The surface that the binder covered on its target, the YbjN domain-containing protein from a Burkholderiaceae bacterium, consisted mostly of strands and their adjoining loops, with hydrophobic side chains lying among charged ones. The binder was a helical miniprotein of 68 residues. All structures and binding effects described here came from prediction, and none was measured.

Target sequence: MFAGNMLEIKMKNAIRTILLSLSFLATSPVLAAVPENAAEIKAHLEFMGYEVSYFKEHMLAKHPMHPNFVLGQHASGMIVTKPFKSNAAGKQNRAKLLDIANHLNAGALAVRYYIDNENDMVVEAFYPGSYNKQSFSLFIDAFNMMQKQLEVNLKQLSGYLE

Starting binder: MRDKESKIALFLFDKLGDDFDVAEAIDEMSDDPSAFDEVREYIRENADEDDLDDLLDLLAEFEAENFN

Co-folded model of the target and the binder:
Amino acid sequence: MFAGNMLEIKMKNAIRTILLSLSFLATSPVLAAVPENAAEIKAHLEFMGYEVSYFKEHMLAKHPMHPNFVLGQHASGMIVTKPFKSNAAGKQNRAKLLDIANHLNAGALAVRYYIDNENDMVVEAFYPGSYNKQSFSLFIDAFNMMQKQLEVNLKQLSGYLE
Amino acid sequence: MRDKESKIALFLFDKLGDDFDVAEAIDEMSDDPSAFDEVREYIRENADEDDLDDLLDLLAEFEAENFN
């Protein structure tokens, strides 16, 4: 049973972590992690109705009415990324996917589209600078507007994306 | 996506229930090939019928990259 095996593994890893932490001297890092910004960003997304989970240095966000995404830190800001899985036709026709991505990019304002190494379409946006409550709301709203681009182009897209 | 683990994690997070520990599952699959069988069985038992084939295909791609 997956849940039973995962629980046993979690306990083994927790014991190792506790023992290693006891031997580890606490030092103040020169660059503090941004736990306060991570907590603020998570709370903000939750206020907007997202369910949020940490995954390594990223946040995973899902919402019943808006696209899901991965949020990660990048240099001076944040990147929000949404993959769309290609169907069999799209997996077999990267050239067509690239042509569609170019068309979408020509009409895009807040996001960019690219085709990744697995021939999936990816939508990505960059938030420059430190978290700010009002600008972050506008950023997420702007990212979510890519849904309208997809709706307008549904005829082309439905042949290649799931 | 440039970060394939995050792509997999997002699809799993989106389609599976709140009691599924995505980070732990990814770590176990990266270290132990037998963990893939356990995650596939969880997907078969818990994923929506409409998502099943897509999630299993995703897992097969991840398995091939880690162990081929």

The binder's first helix lay across the target's Phe55, Leu60, Val70 and Pro83, while its N-terminal end approached an acidic loop bearing the target's Asp116 and Glu118. Each trial applied substitutions to the running best, initially this starting design.

## Trial 1: F13Y and E24R

The F13Y/E24R mutant looked like a step backward in predicted binding. The binder's Phe13 had rested against the target's Glu51, Val52, Ser53, Leu60, Ala61 and Lys62, with a backbone hydrogen bond to Lys62. Tyrosine hydrogen-bonded to the Glu51 backbone but packed only against Leu60 and Lys62, and the binder shifted. Arg24 found no lasting partner. The added hydroxyl may have cost more in fit than its bond repaid.

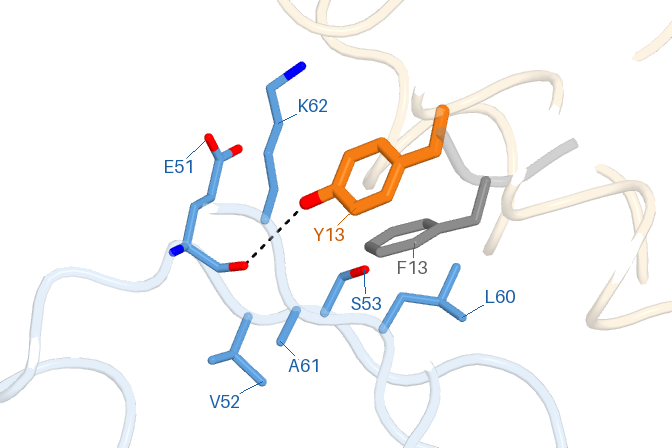
F13Y beside target Glu51, Ser53, Leu60 and Lys62, with the old side chain gray, the new one orange and target residues blue. Only one of the repeated predictions is pictured each time, with dashes for its possible hydrogen bonds; only those that persist from model to model count as bonds in the text.

## Trial 2: A9F, F11L, F13M and A25E

With A9F, F11L, F13M and A25E, predicted binding went sharply downward. The binder's Phe9 and Leu11 kept their predecessors' partners, and Glu25 made no steady contact. Met13 retained only the target's Leu60 and Lys62 and lost the backbone hydrogen bond. A flexible chain probably filled this site less well than a flat ring, though four simultaneous changes left the cause open.

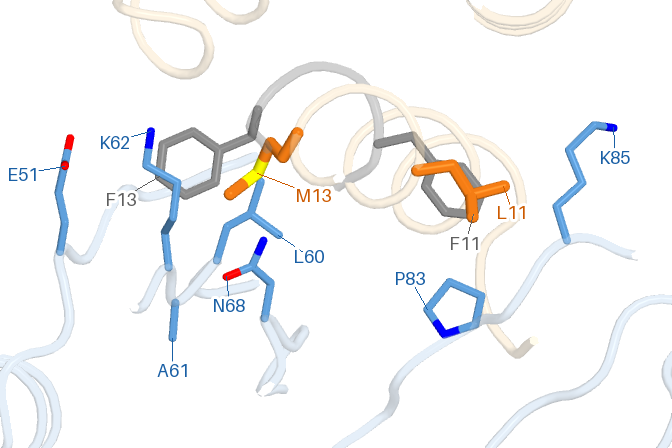
F13M and F11L with target Leu60, Lys62, Pro83 and Lys85.

## Trial 3: K7R and D14E

In the K7R/D14E variant, modelled recognition of the target was far poorer. The binder's Lys7 had formed salt bridges with the target's Asp116, Glu118 and Asp120, whereas arginine kept only the last. Glu14 preserved the hydrogen bond to the target's Asn68. The binder moved, and its Met1 and Arg2 lost contacts. Lysine's compact charged tip may have suited the acidic cluster better than a broad guanidinium group.

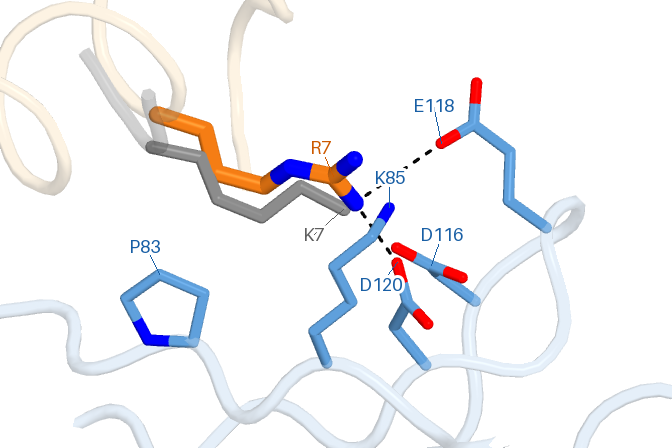
K7R near target Asp116, Glu118 and Asp120.

## Trial 4: F20E

F20E was expected to strengthen the complex, and it became the running best. The binder's Phe20 had touched Phe2, near the target's N terminus, while glutamate had no stable partner. The binder's Ala23 also left the target's Phe55. These lost contacts did not explain the gain.

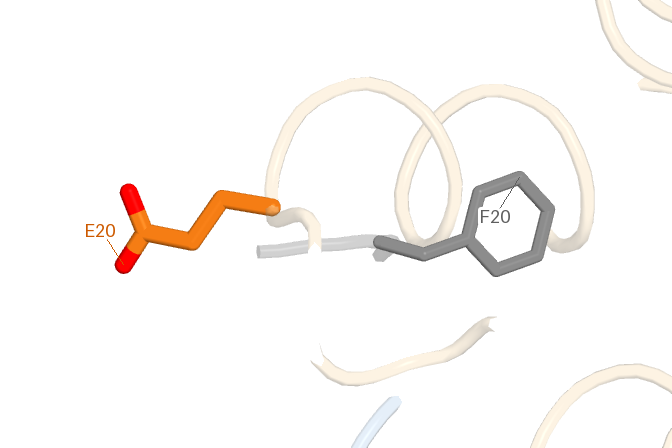
F20E, with the old binder laid onto the new pose and no target residue close enough to draw.

## Trial 5: M1F and E38A

The M1F/E38A mutant looked like a long step backward in the prediction. The binder's Phe1 kept methionine's contacts with the target's Val70, Thr81, Pro83 and Val122, and its backbone hydrogen bond to Asp116. Position 38 gave up only a glancing contact. The binder shifted, perhaps to accommodate the rigid ring, but the contacts offered no clear cause.

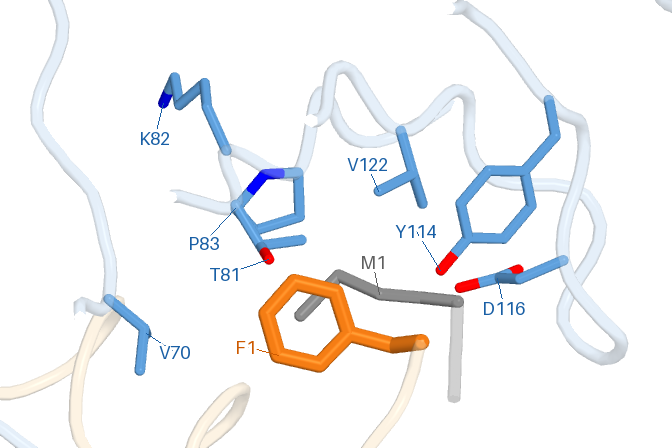
M1F among target Val70, Thr81, Pro83, Asp116 and Val122.

## Trial 6: L10F, F11R, E28R and S34A

For L10F, F11R, E28R and S34A together, the computed direction of binding was steeply downward. The binder's Phe10 kept all of leucine's partners except the target's Leu60. Arg11 gained a salt bridge to the target's Asp120, but left Pro83 and brought positive charge beside Lys85, a plausible liability. Binder positions 28 and 34 stayed out of the interface, and its Met1 lost its backbone hydrogen bond as the pose moved.

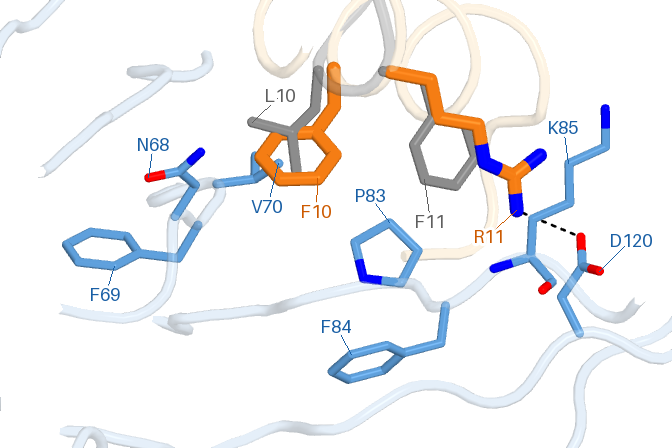
L10F and F11R with target Phe69, Val70, Pro83, Lys85 and Asp120.

## Trial 7: K4A, S6L, L10F and A23Y

In the variant carrying K4A, S6L, L10F and A23Y, predicted recognition was better, and all four substitutions entered the running best. The binder's Leu6 added the target's Val70 to serine's contacts with Phe55 and His58. Tyr23 spread over the target's Tyr54, Phe55 and Leu60, where alanine had merely grazed Ser53. Phe10 lay against the target's Asn68, Phe69, Val70 and Pro83, and Ala4 surrendered a salt bridge to Glu118.

Broader hydrophobic coverage probably outweighed that loss, though no single substitution could be credited. L10F had now appeared in both a loss and a gain, showing how little a combined trial reveals about one member.

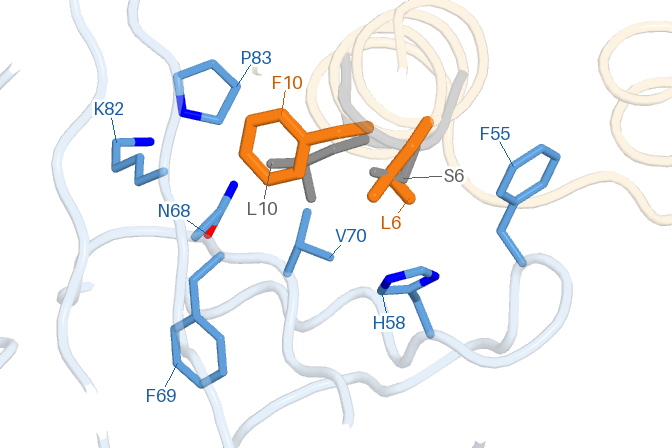
L10F and S6L with target Phe55, His58, Phe69, Val70 and Pro83.

## Trial 8: A9L

A9L was expected to weaken the complex. The binder's Ala9 had touched the target's Phe55, and leucine reached Leu60 as well. However, the binder shifted, and despite some new contacts its Met1, Leu6 and Phe13 each lost a partner. Extra bulk here seemed to disturb the seating of the helix.

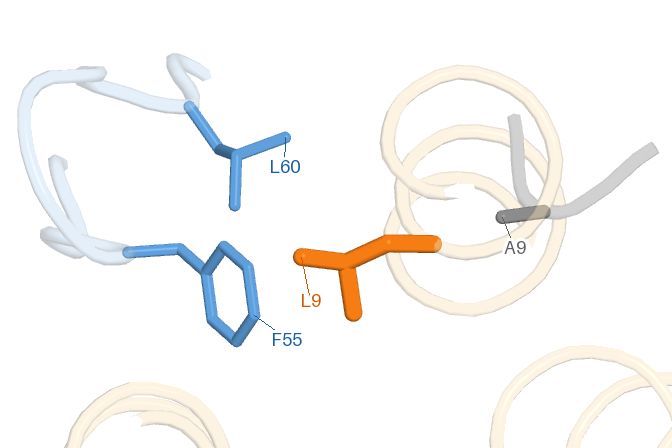
A9L beside target Phe55 and Leu60.

## Trial 9: F10H, F13H, I26W and D54G

The mutant with F10H, F13H, I26W and D54G looked far worse in the model, which could not place it reliably on the target. Both replaced phenylalanines had made broad contacts, the binder's Ile26 had touched the target's Phe55, and its Asp54 had sat near the target's Glu162. Smaller, more polar histidines plausibly undermined two hydrophobic anchors, but the new contacts could not be read.

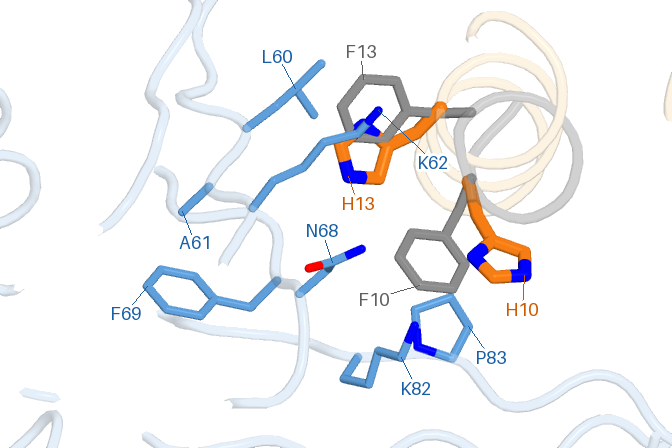
F10H and F13H with target Leu60, Lys62, Phe69 and Pro83.

## Trial 10: F11M and I26F

F11M with I26F sent predicted binding sharply downward. The binder's Met11 still met the target's Pro83, Phe84 and Lys85, and Phe26 still met Phe55. Elsewhere, the binder's Tyr23 lost that same Phe55, and its Phe13 and Asp18 each lost a contact. The larger residue at 26 may have crowded Tyr23, though the two substitutions were not separated.

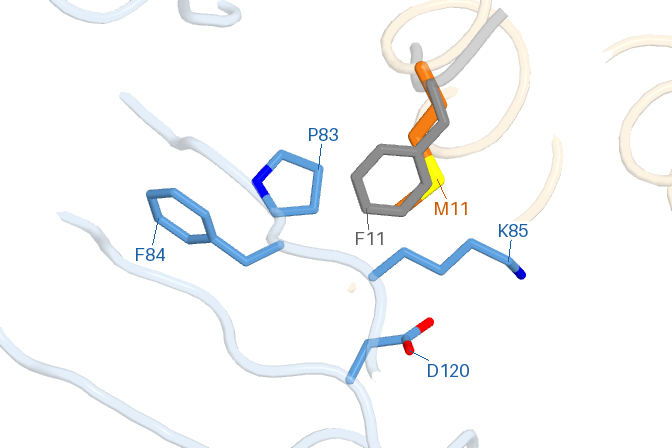
F11M beside target Pro83, Phe84 and Lys85.

## Trial 11: E65G

In the E65G variant, modelled recognition was intact, and the running best stayed unchanged. Glycine removed a binder negative charge from near the target's Glu118 and made no contact itself. Any repulsion there was apparently minor, or its relief was offset by glycine's poor helix propensity.

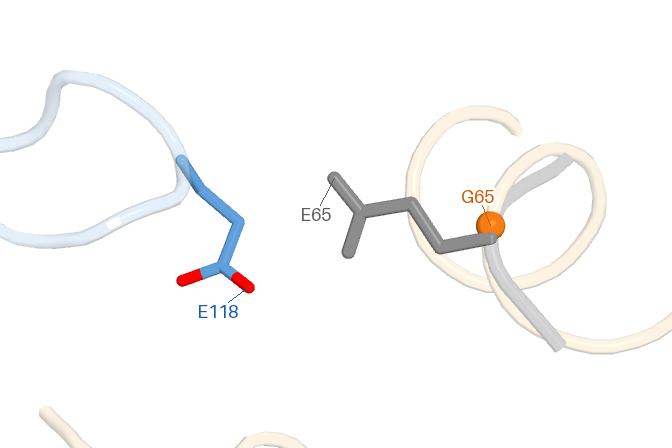
E65G near target Glu118.

## Trial 12: D3T, F13P, D18N and E20M

D3T, F13P, D18N and E20M were together expected to weaken the complex greatly. The binder adopted a different pose, in which Pro13 kept none of phenylalanine's contacts. Asn18 lacked aspartate's hydrogen bond to the target's Ser53, while Thr3 and Met20 made little or no contact. Proline was the likeliest culprit, since it removed the ring and tends to break helices.

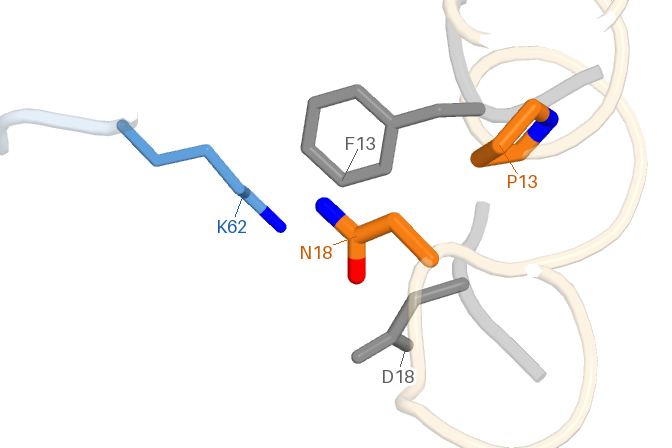
F13P and D18N near target Lys62, with the old binder laid onto the new pose.

## Trial 13: L6E and E65A

The L6E/E65A mutant looked like a wash in predicted binding and was not carried forward. The binder's Glu6 kept leucine's contacts with the target's Phe55, His58 and Val70 and added a hydrogen bond to His58. Ala65 removed the charge near the target's Glu118. Position 6 seemed to accept a polar tip on a chain long enough to pack.

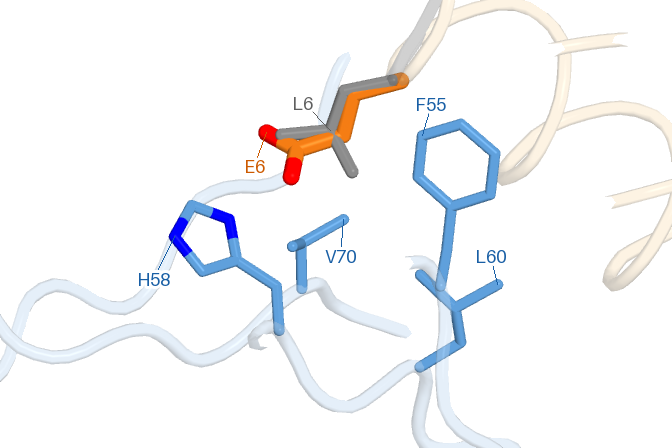
L6E with target Phe55, His58 and Val70.

## Trial 14: L58Y

For L58Y, the computed direction was steeply downward. The binder's Leu58, in its fourth helix, had leaned on the target's Lys85, but tyrosine met Glu118 instead. The pose moved, parting the binder's Met1 from the target's Val122 and its Phe11 from Phe84. The ring was probably too bulky for leucine's place.

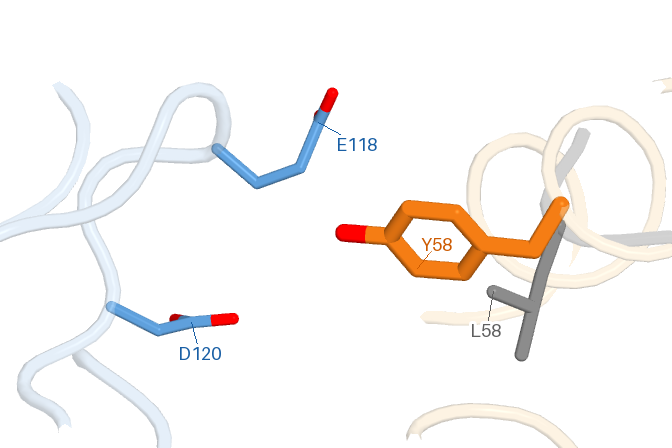
L58Y near target Glu118 and Asp120, with the old binder laid onto the new pose.

## Trial 15: A9W

In the A9W variant, predicted recognition was far poorer. Like leucine before it, tryptophan reached the target's Leu60 as well as Phe55 and displaced the binder. The binder's Asp14 and Asp18 lost hydrogen bonds to the target's Lys62 and Ser53, although its Leu16 gained one to Lys62. A larger side chain thus brought a larger penalty, suggesting limited room.

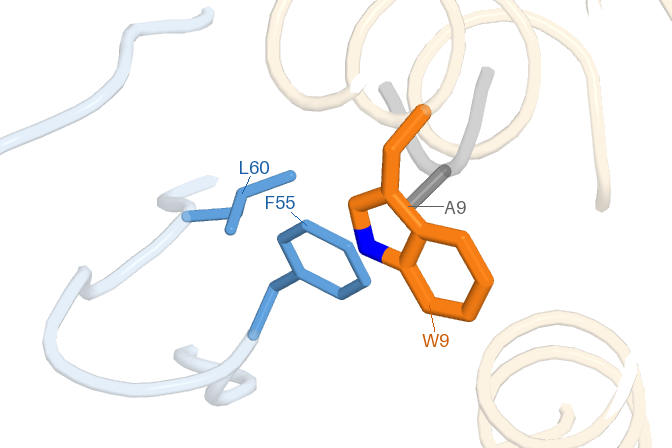
A9W beside target Phe55 and Leu60, with the old binder laid onto the new pose.

## Trial 16: A4P and D14E

A4P with D14E was expected to strengthen the complex, and the pair joined the running best. The binder's Glu14 kept the hydrogen bond to the target's Asn68, packed against it and formed a salt bridge with Lys82, while giving up a backbone bond to Lys62. Pro4 only brushed the target's Glu118. Glutamate's reach may have helped, as may proline at the start of a helix, where it is well tolerated. D14E had also featured in trial 3, so that loss more likely reflected K7R or the earlier background.

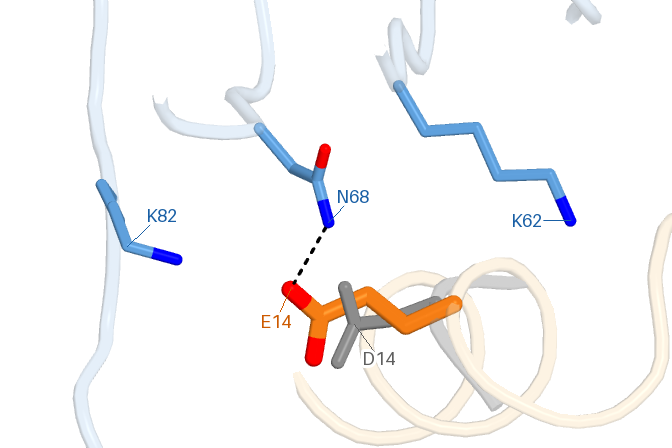
D14E with target Lys62, Asn68 and Lys82.

## Trial 17: L6F, F10R, D54E and E61D

The mutant with L6F, F10R, D54E and E61D looked like a major step backward, with no trustworthy predicted pose. The binder's Leu6 and Phe10 had shared the target's Val70, its Asp54 had lain near the target's Glu162, and its Glu61 had formed a salt bridge with the target's Lys91. Placing arginine's charge on a largely hydrophobic patch was the most plausible cause, but this could not be checked against contacts.

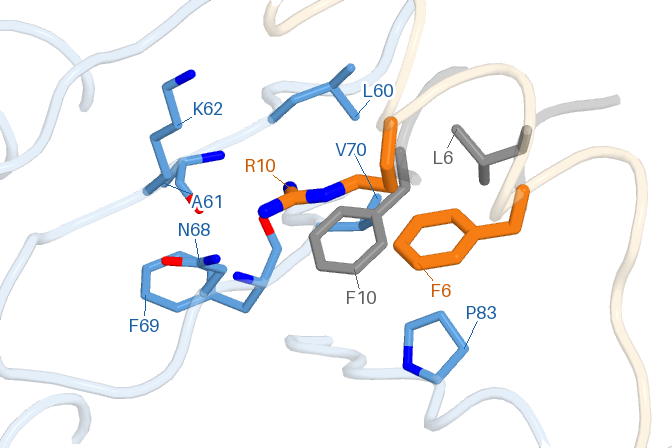
F10R and L6F near target Leu60, Phe69, Val70 and Pro83, with the variant laid onto the earlier design's pose.

## The final design and the target's preferences

The best design overall came from trial 16 and carried K4P, S6L, L10F, D14E, F20E and A23Y relative to the start. Its predicted binding was far better than the starting design's, and its interface was modelled with confidence.

Final binder: MRDPELKIAFFLFEKLGDDEDVYEAIDEMSDDPSAFDEVREYIRENADEDDLDDLLDLLAEFEAENFN

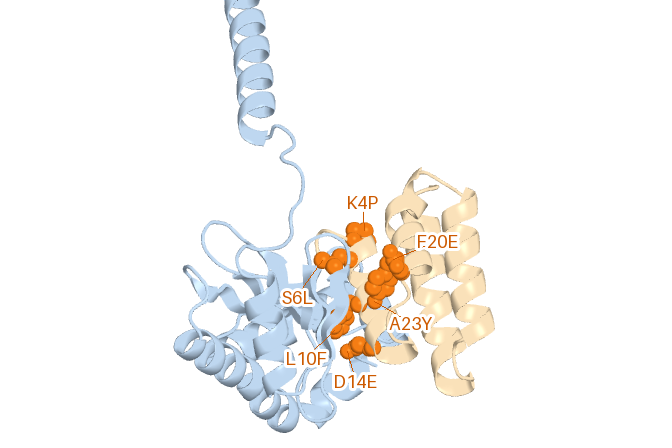
The final complex, with the target pale blue, the binder pale orange and side chains that differ from the start as orange spheres.

The predictions favored a first helix anchored by hydrophobic side chains: Phe10 on the target's Phe69, Val70 and Pro83, Phe11 on Pro83 and Lys85, and Phe13 across the strand residues around Leu60. Every variant replacing binder Phe11 or Phe13, or making position 10 polar, fared worse, although all carried other substitutions too. Around the target's Phe55, the favored arrangement combined a small Ala9 with leucine or glutamate at 6, Tyr23 and Ile26.

At the edges, the predictions favored binder Lys7 facing the target's Asp116, Glu118 and Asp120, Glu14 reaching Asn68 and Lys82, and Met1 lying against Pro83 and Val122. Glutamate was preferred to phenylalanine at binder position 20, while position 65 was permissive. The clearest things to avoid were bulk at binder position 9 and tyrosine in place of Leu58, since each made a new contact but shifted the binder away from others it already had.